# Reshaping a minibinder for a SnoaL-like protein

A loop phenylalanine stands out at this site on a SnoaL-like domain-containing protein from Frankiaceae, an aromatic ring on a surface rich in arginines. A script made replacements in a 66-residue helical minibinder against this site, always building on the current lead, the best design up to that point. All structures and binding outcomes here were computed, not measured.

Target sequence: MTPPTDDAAELIHLSAVYALKMSQGDVHHIMEHVFTPDGSYSAFGDTYGLADWPRLVEAAPKGLFLTGAPVLDIDGDSGTGEVPLLFIDQTNHRMRMGWYSDTYRRTEAGWRLVTRKMTFLRRHGGADSGIPHDPNRPAPTVRG

Starting binder: MDPVFRFVYALLKLLKKNGNEELYEELKKEKEEVEESDESLESFQKLMQSAFDTYDDFMDELDEQQ

The two are predicted to dock like this:
């Protein structure tokens, strides 16, 4: 029997759990409940499995992860998604913007994230810094 | 290799391919300083912050050239 038609709702929830747990620093929860064991994260053309990914998160800037509703394409026990992301650094309130390109798999424990690829987007003419946007103000340059 | 070093190395390759020698050399030097240090979590956190800051500056320069 085919499961109920709430697959999209489950994947929307999974994306929200990832963002919340990243914001809370609860990498353990993401490893156990969001990713498949063979899951991976990609950025800048390189790919990091779950043996390496927690180390990146531990070293990365901490802050708030806000995601928009995923744009989903579901086919049986597989799916893809594109998920807008706004990250806000908790220390300096700088913003990083972009989207995730995801693949998903339905497992015996429910839907899980298999691969997540980060694509960075920035405002033309500068990086967003968390300073209120003024169209007449140049984007700041921030050094270490 | 520590995944942080892999992440920074991937960004260094991007900088080199795009001819941004000054940002490349600055980030490369910071990576080398961490490699020669006690490699504490704090040192890796600073390196990751520097990498994101360098990427922001790089993209700023590309946008201004377009």
């Amino acid at each position: 029997m085919t499961p109920p038609t709430d697959d999209a709702a489950e994947l929307i929830h999974l994306s929200a759990v990832y963002a919340l747990k990243m914001s809370q620093g609860d990498v353990h929860h993401i490893m156990e409940h969001v990713f498949t064991p063979d899951g991976s994260y990609s950025a800048f053309g390189d790919t990091y499995g779950l043996a390496d990914w927690p180390r990146l998160v531990e070293a990365a800037p901490k802050g708030l992860f806000l995601t928009g509703a995923p744009v989903l394409d579901i086919d049986g026990d597989s799916g893809t998604g594109e998920v807008p992301l706004l990250f806000i650094d908790q220390t300096n309130h700088r913003m990083r913007m972009g989207w995730y390109s995801d693949t998903y798999r339905r497992t015996e424990a429910g839907w899980r994230l298999v691969t997540r690829k980060m694509t960075f987007l920035r405002r033309h003419g500068g990086a967003d810094s968390g300073i209120p946007h003024d169209p007449n103000r140049p984007a700041p340059t921030v050094r270490g | 290799m520590d995944p942080v070093f892999r992440f920074v190395y991937a960004l260094l390759k991007l900088l080199k391919k795009n001819g941004n020698e000054e940002l490349y050399e600055e980030l490369k030097k910071e990576k080398e300083e961490v490699e020669e240090s006690d490699e504490s979590l704090e040192s890796f956190q600073k390196l990751m912050q520097s990498a994101f800051d360098t990427y922001d500056d790089f993209m700023d320069e590309l946008d201004e050239q377009q």

At the start, F7 and L11 on the binder's first helix lay against that phenylalanine, target F44. The binder's third helix ran past target A59 and P61 and offered acidic side chains to target R94 and R122.

## 1. F7D and D57N

The first design combined F7D with D57N, and predicted binding was diminished. Binder F7 had nestled among target F44, Y48 and L56, while binder D57 had formed a salt bridge with target R143. The new design could not be placed reliably. Putting a charge into a hydrophobic cluster was probably costly, though either replacement could have contributed.

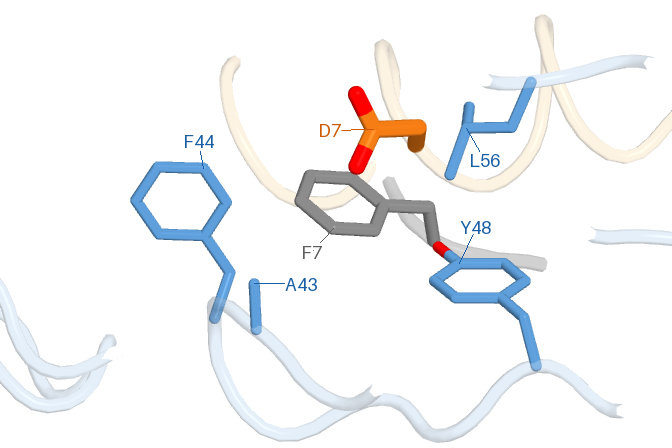
F7D beside target F44, Y48 and L56, with the old side chain in gray, the new one in orange and target residues in blue. In every panel, a dashed line is a polar contact in that particular model; the text follows the consensus of the predictions, so the two can differ.

## 2. P3Y and Q45L

Judged against the starting binder, P3Y with Q45L conferred greatly diminished predicted binding. Binder P3 had rested on target D52, R55 and L56, and binder Q45 had hydrogen-bonded to the backbone of target E58. No trustworthy pose emerged. Tyrosine may have been too bulky for the proline's place, and leucine's side chain cannot make that hydrogen bond.

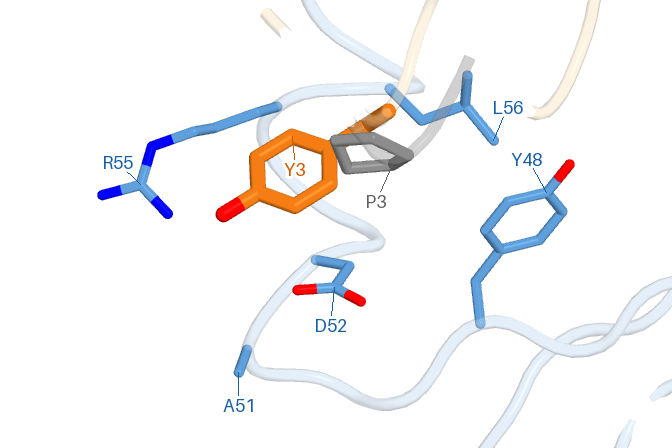
P3Y near target Y48, D52, R55 and L56.

## 3. L11S

Relative to the starting binder, L11S weakened the modelled association. Leucine had leaned on target F44, whereas serine found no lasting contact. A small polar side chain presumably left the ring less covered, and a new contact between binder M48 and target L56 did not make up the difference.

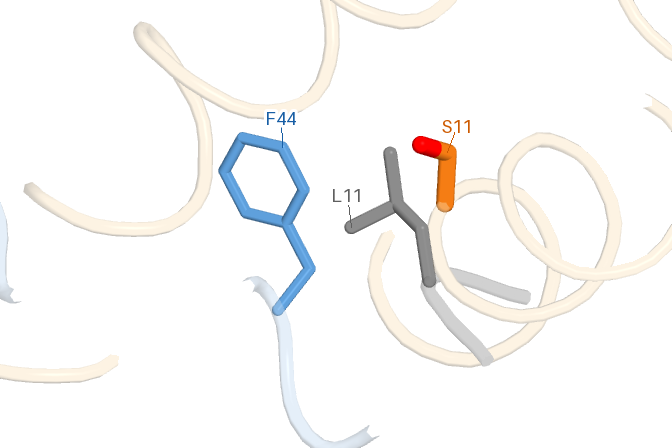
L11S next to target F44.

## 4. K13Q and F52M

This design tested K13Q with F52M, and predicted binding was enhanced, making it the current lead. Neither residue at binder position 13 held a steady target contact. On the third helix, methionine kept the phenylalanine's contacts with target P61 and R96 but let go of target F120.

The binder shifted, and its D53 traded a salt bridge with target R94 for a hydrogen bond to target N92, also approaching the like-charged target D89. Flexible methionine may have let the helix settle better, but its effect was not separated from that of K13Q.

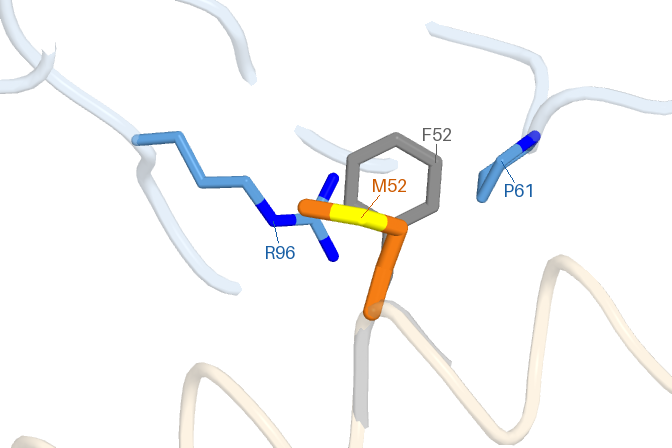
F52M with target P61 and R96, the old binder overlaid on the new pose.

## 5. F44K

Judged against the current lead, F44K, at the binder's own position 44, conferred improved predicted binding and was carried forward. This third-helix phenylalanine had lain against target R55; the lysine only grazed target A59. Elsewhere, binder L11, L41 and M52 picked up contacts with target F44, A59 and F120, respectively, although binder D2 lost its salt bridge to target R55. The benefit may therefore have been indirect, through closer packing of other side chains.

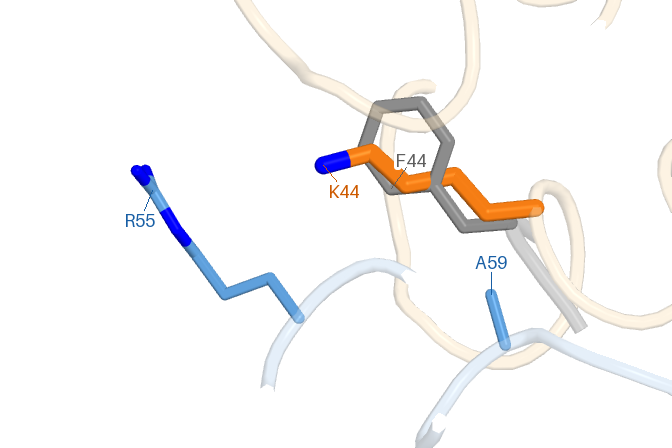
The binder's F44K replacement near target R55 and A59.

## 6. P3E and D53H

Relative to the current lead, P3E with D53H sharply weakened the predicted association. Binder P3 had touched target Y48, D52 and R55, and binder D53 by now formed salt bridges with target R94 and R96. The resulting pose was too uncertain to interpret. Histidine would forfeit the charge pairing, and glutamate would bring an acid near target D52, so both were plausible culprits.

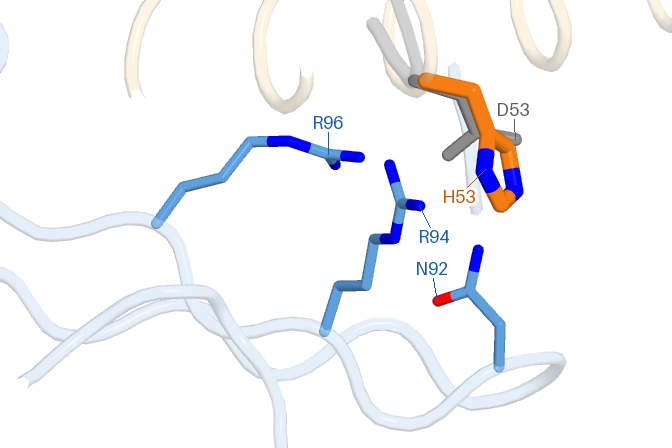
D53H among target N92, R94 and R96, overlaid on the earlier design's pose.

## 7. L14E and L41N

Here L14E and L41N were examined together, and computed binding was diminished. Binder L14 had only brushed target F44, and the glutamate settled against it. Binder L41 had covered target E58 and A59, whereas asparagine offered a hydrogen bond to E58. The pose moved, separating binder Y55 from target F120. Polar groups probably suited one or both spots less well than leucine.

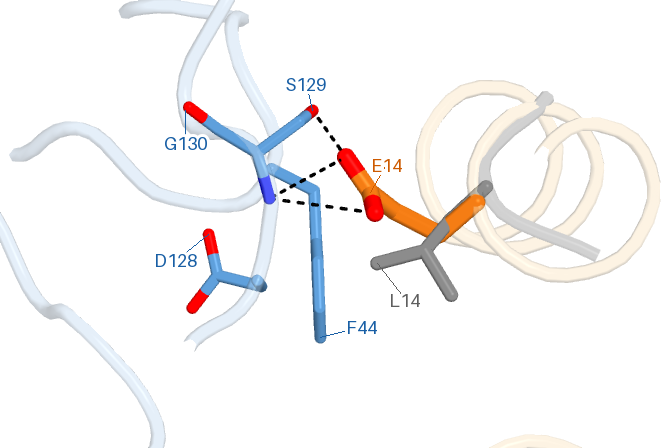
L14E near target F44, D128 and G130, with the old binder superimposed on the new pose.

## 8. L11I, N20G and Y55R

Judged against the current lead, L11I, N20G and Y55R together conferred improved modelled binding, and all three were kept. Binder I11 preserved the contact with target F44, and loop position 20 still had no steady partner. The binder's new R55 lay against target F44 and F120, as its tyrosine had; arginine's flat charged group can sit well on aromatic rings. Binder D56 and D60 also gained contacts with target R96 and R123, respectively. No single replacement could be credited.

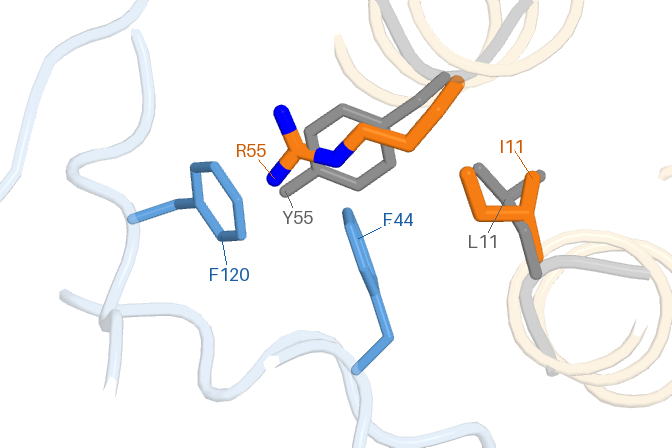
Y55R and L11I with target F44 and F120, the old binder overlaid on the new pose.

## 9. D57Y

Relative to the new lead, D57Y weakened the predicted association. The aspartate had formed a salt bridge with target R94, while tyrosine found no stable partner. The binder shifted, and its D53 lost a hydrogen bond to target N92 and packing against target R94. Removing one charge pair apparently loosened the neighbouring helical turn too.

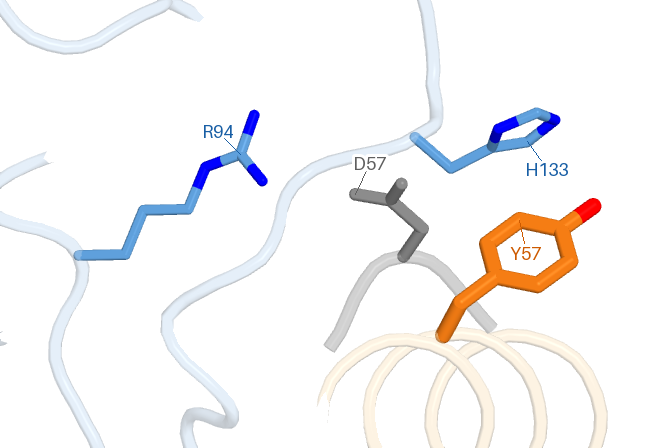
D57Y with target R94 and H133.

## 10. K17D and Q45K

This design paired K17D with Q45K, and predicted binding was essentially unaffected, so neither was kept. Binder position 17 exchanged packing against target P132 for packing and a hydrogen bond with target H133. Binder K45 still touched target A59 but lacked glutamine's hydrogen bond to target E58. These changes may have been minor, or may have cancelled.

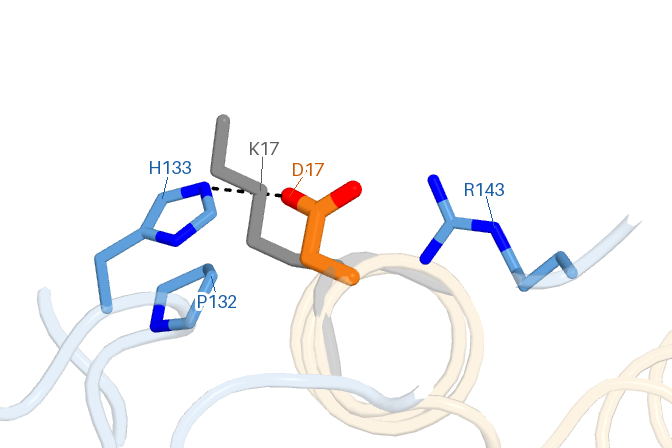
K17D near target P132, H133 and R143.

## 11. D57P

Judged against the current lead, D57P conferred much poorer predicted binding. It removed the acid that had paired with target R94, and no dependable pose was found. Proline also lacks the backbone hydrogen that helps hold a helix together, so distortion of the third helix may explain why it fared worse than tyrosine.

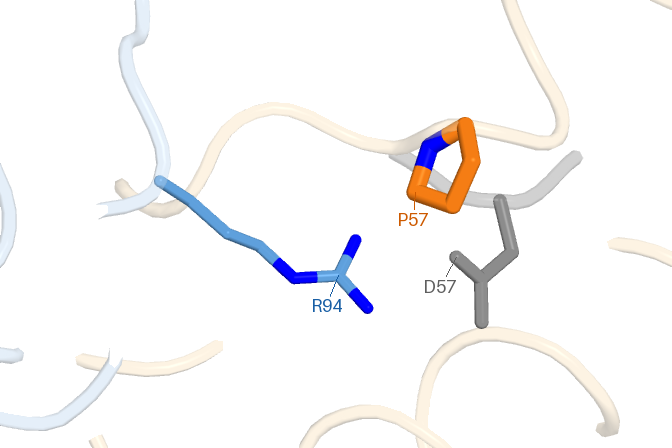
D57P beside target R94, superimposed on the earlier design's pose.

## 12. F7M, K17D and E21T

Relative to the current lead, F7M, K17D and E21T did not appreciably alter the modelled association and were not retained. Binder M7 reached target F44, Y48 and L56 just as phenylalanine had, though without the backbone hydrogen bond to Y48. Binder D17 only skimmed target P132 and H133, position 21 stayed off the interface, and binder E64 gained a salt bridge to target R123. Taken with F7D, this suggested that hydrophobicity mattered more at position 7 than an aromatic ring.

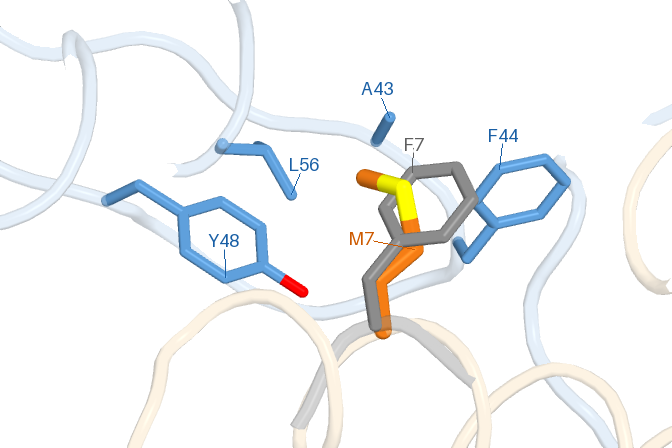
F7M among target F44, Y48 and L56.

## 13. V4L and M48Y

Here V4L and M48Y were examined, and predicted binding was greatly diminished. Binder L4 pressed on target A59, which valine had only grazed. Binder Y48 kept methionine's contacts with target L56, A59 and A60 and added P61. However, binder L41 lost its hold on target A59, and binder M52 on target P61. The larger side chains may have crowded out their neighbours.

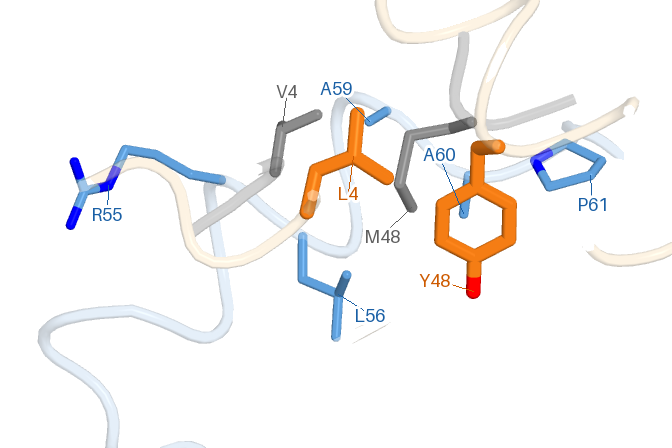
M48Y and V4L against target L56, A59, A60 and P61.

## 14. L41E

Judged against the current lead, L41E conferred far weaker computed binding. Leucine's packing against target E58 and A59 gave way to a negative charge close to E58. The pose shifted, and binder F7 lost its backbone hydrogen bond to target Y48. Lost packing could account for both this design and the one containing L41N, with repulsion probably adding to the penalty here.

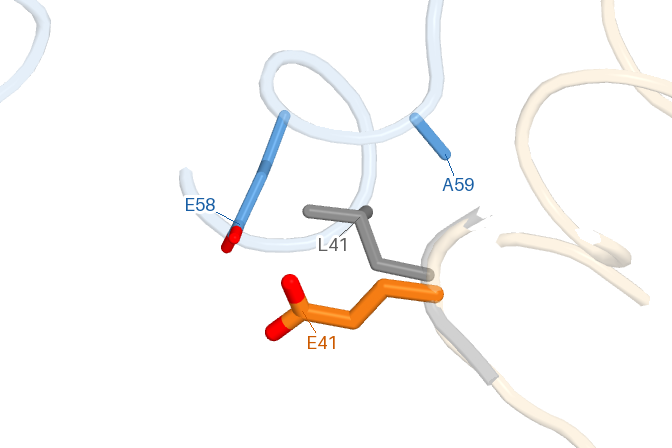
L41E beside target E58 and A59.

## 15. D63R

Relative to the current lead, D63R weakened the predicted association. Near the end of the third helix, aspartate had made a salt bridge with target R122 and a hydrogen bond to the backbone of target R123. Arginine kept only the contact with target H124. As the pose moved, binder R55 approached the like-charged target R122, and binder D56 lost its salt bridge to target R94. This basic patch seemed to favor an acid.

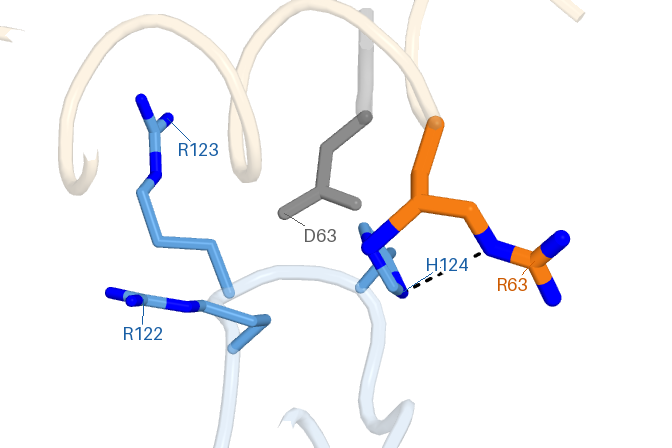
D63R with target R122, R123 and H124.

## 16. E64D

This design tested E64D, and predicted binding was about the same, leaving the current lead in place. The glutamate had scarcely reached target H124, while the shorter aspartate formed a salt bridge with target R123. Binder F7 meanwhile lost its backbone hydrogen bond to target Y48, which may have offset any gain.

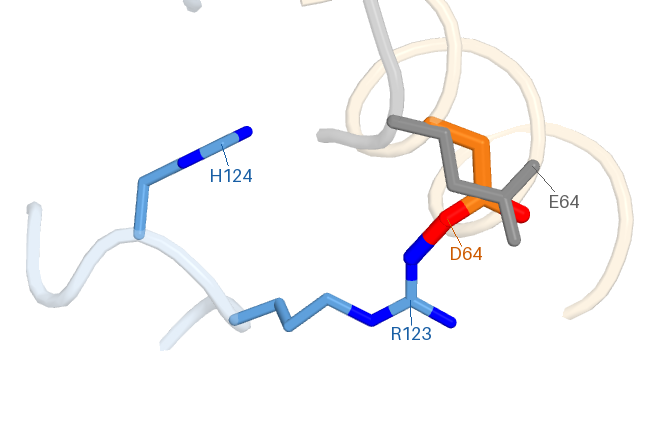
E64D near target R123 and H124.

## 17. D2E, G19I and Q49R

Judged against the current lead, D2E, G19I and Q49R conferred greatly diminished predicted binding. Binder E2 lacked aspartate's salt bridge to target R55. Binder I19 met target V142, where glycine had only brushed target P140. Binder R49 stayed against target P61, turned glutamine's hydrogen bond with target D89 into a salt bridge, and added a hydrogen bond to target T91. These mostly favorable-looking contacts did not explain so large a loss; replacing a loop glycine might have strained the binder.

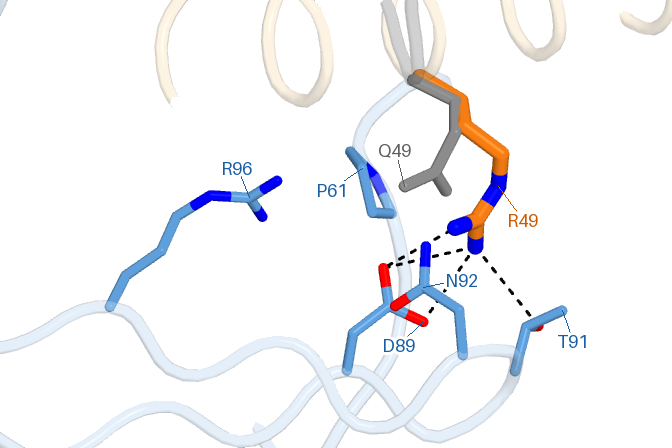
Q49R among target P61, D89, T91 and R96.

## The best design and its lessons

Design 8 finished best, with far better predicted binding than the start and a confidently modelled interface. It carried L11I, K13Q, N20G, F44K, F52M and Y55R.

Final binder: MDPVFRFVYAILQLLKKNGGEELYEELKKEKEEVEESDESLESKQKLMQSAMDTRDDFMDELDEQQ

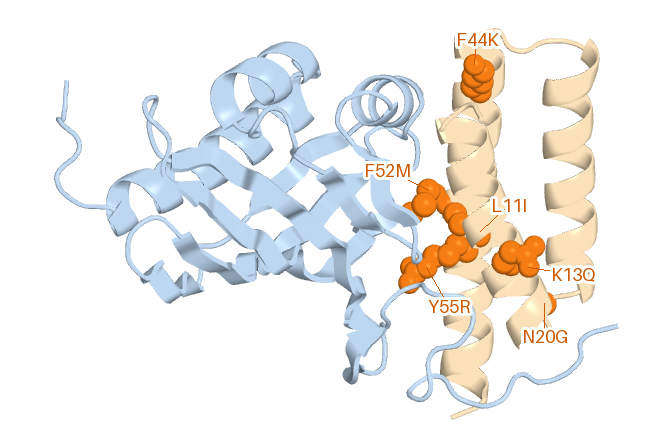
The final complex, with the target in pale blue, the binder in pale orange and side chains that differ from the start as orange spheres.

The predictions favored a well-packed center. Around target F44, that meant hydrophobic side chains at binder positions 7 (phenylalanine or methionine) and 11 (leucine or isoleucine), with arginine or tyrosine at 55. Along target L56 to P61, the best design used binder L41, M48 and M52, and lysine outperformed phenylalanine at binder position 44.

They also favored acids on the third helix facing the target's arginines: binder D53, D56 and D57 toward target R94 and R96, and binder D60 and D63 toward target R122 and R123. Single replacements supported this most directly at 57 and 63.

On the binder, the predictions argued against serine at 11, an acid at 41, tyrosine or especially proline at 57, and charge reversal at 63. More tentatively, because those replacements came in groups, they discouraged replacing P3, placing a charge at 7 or 14, and adding bulk at 4 and 48.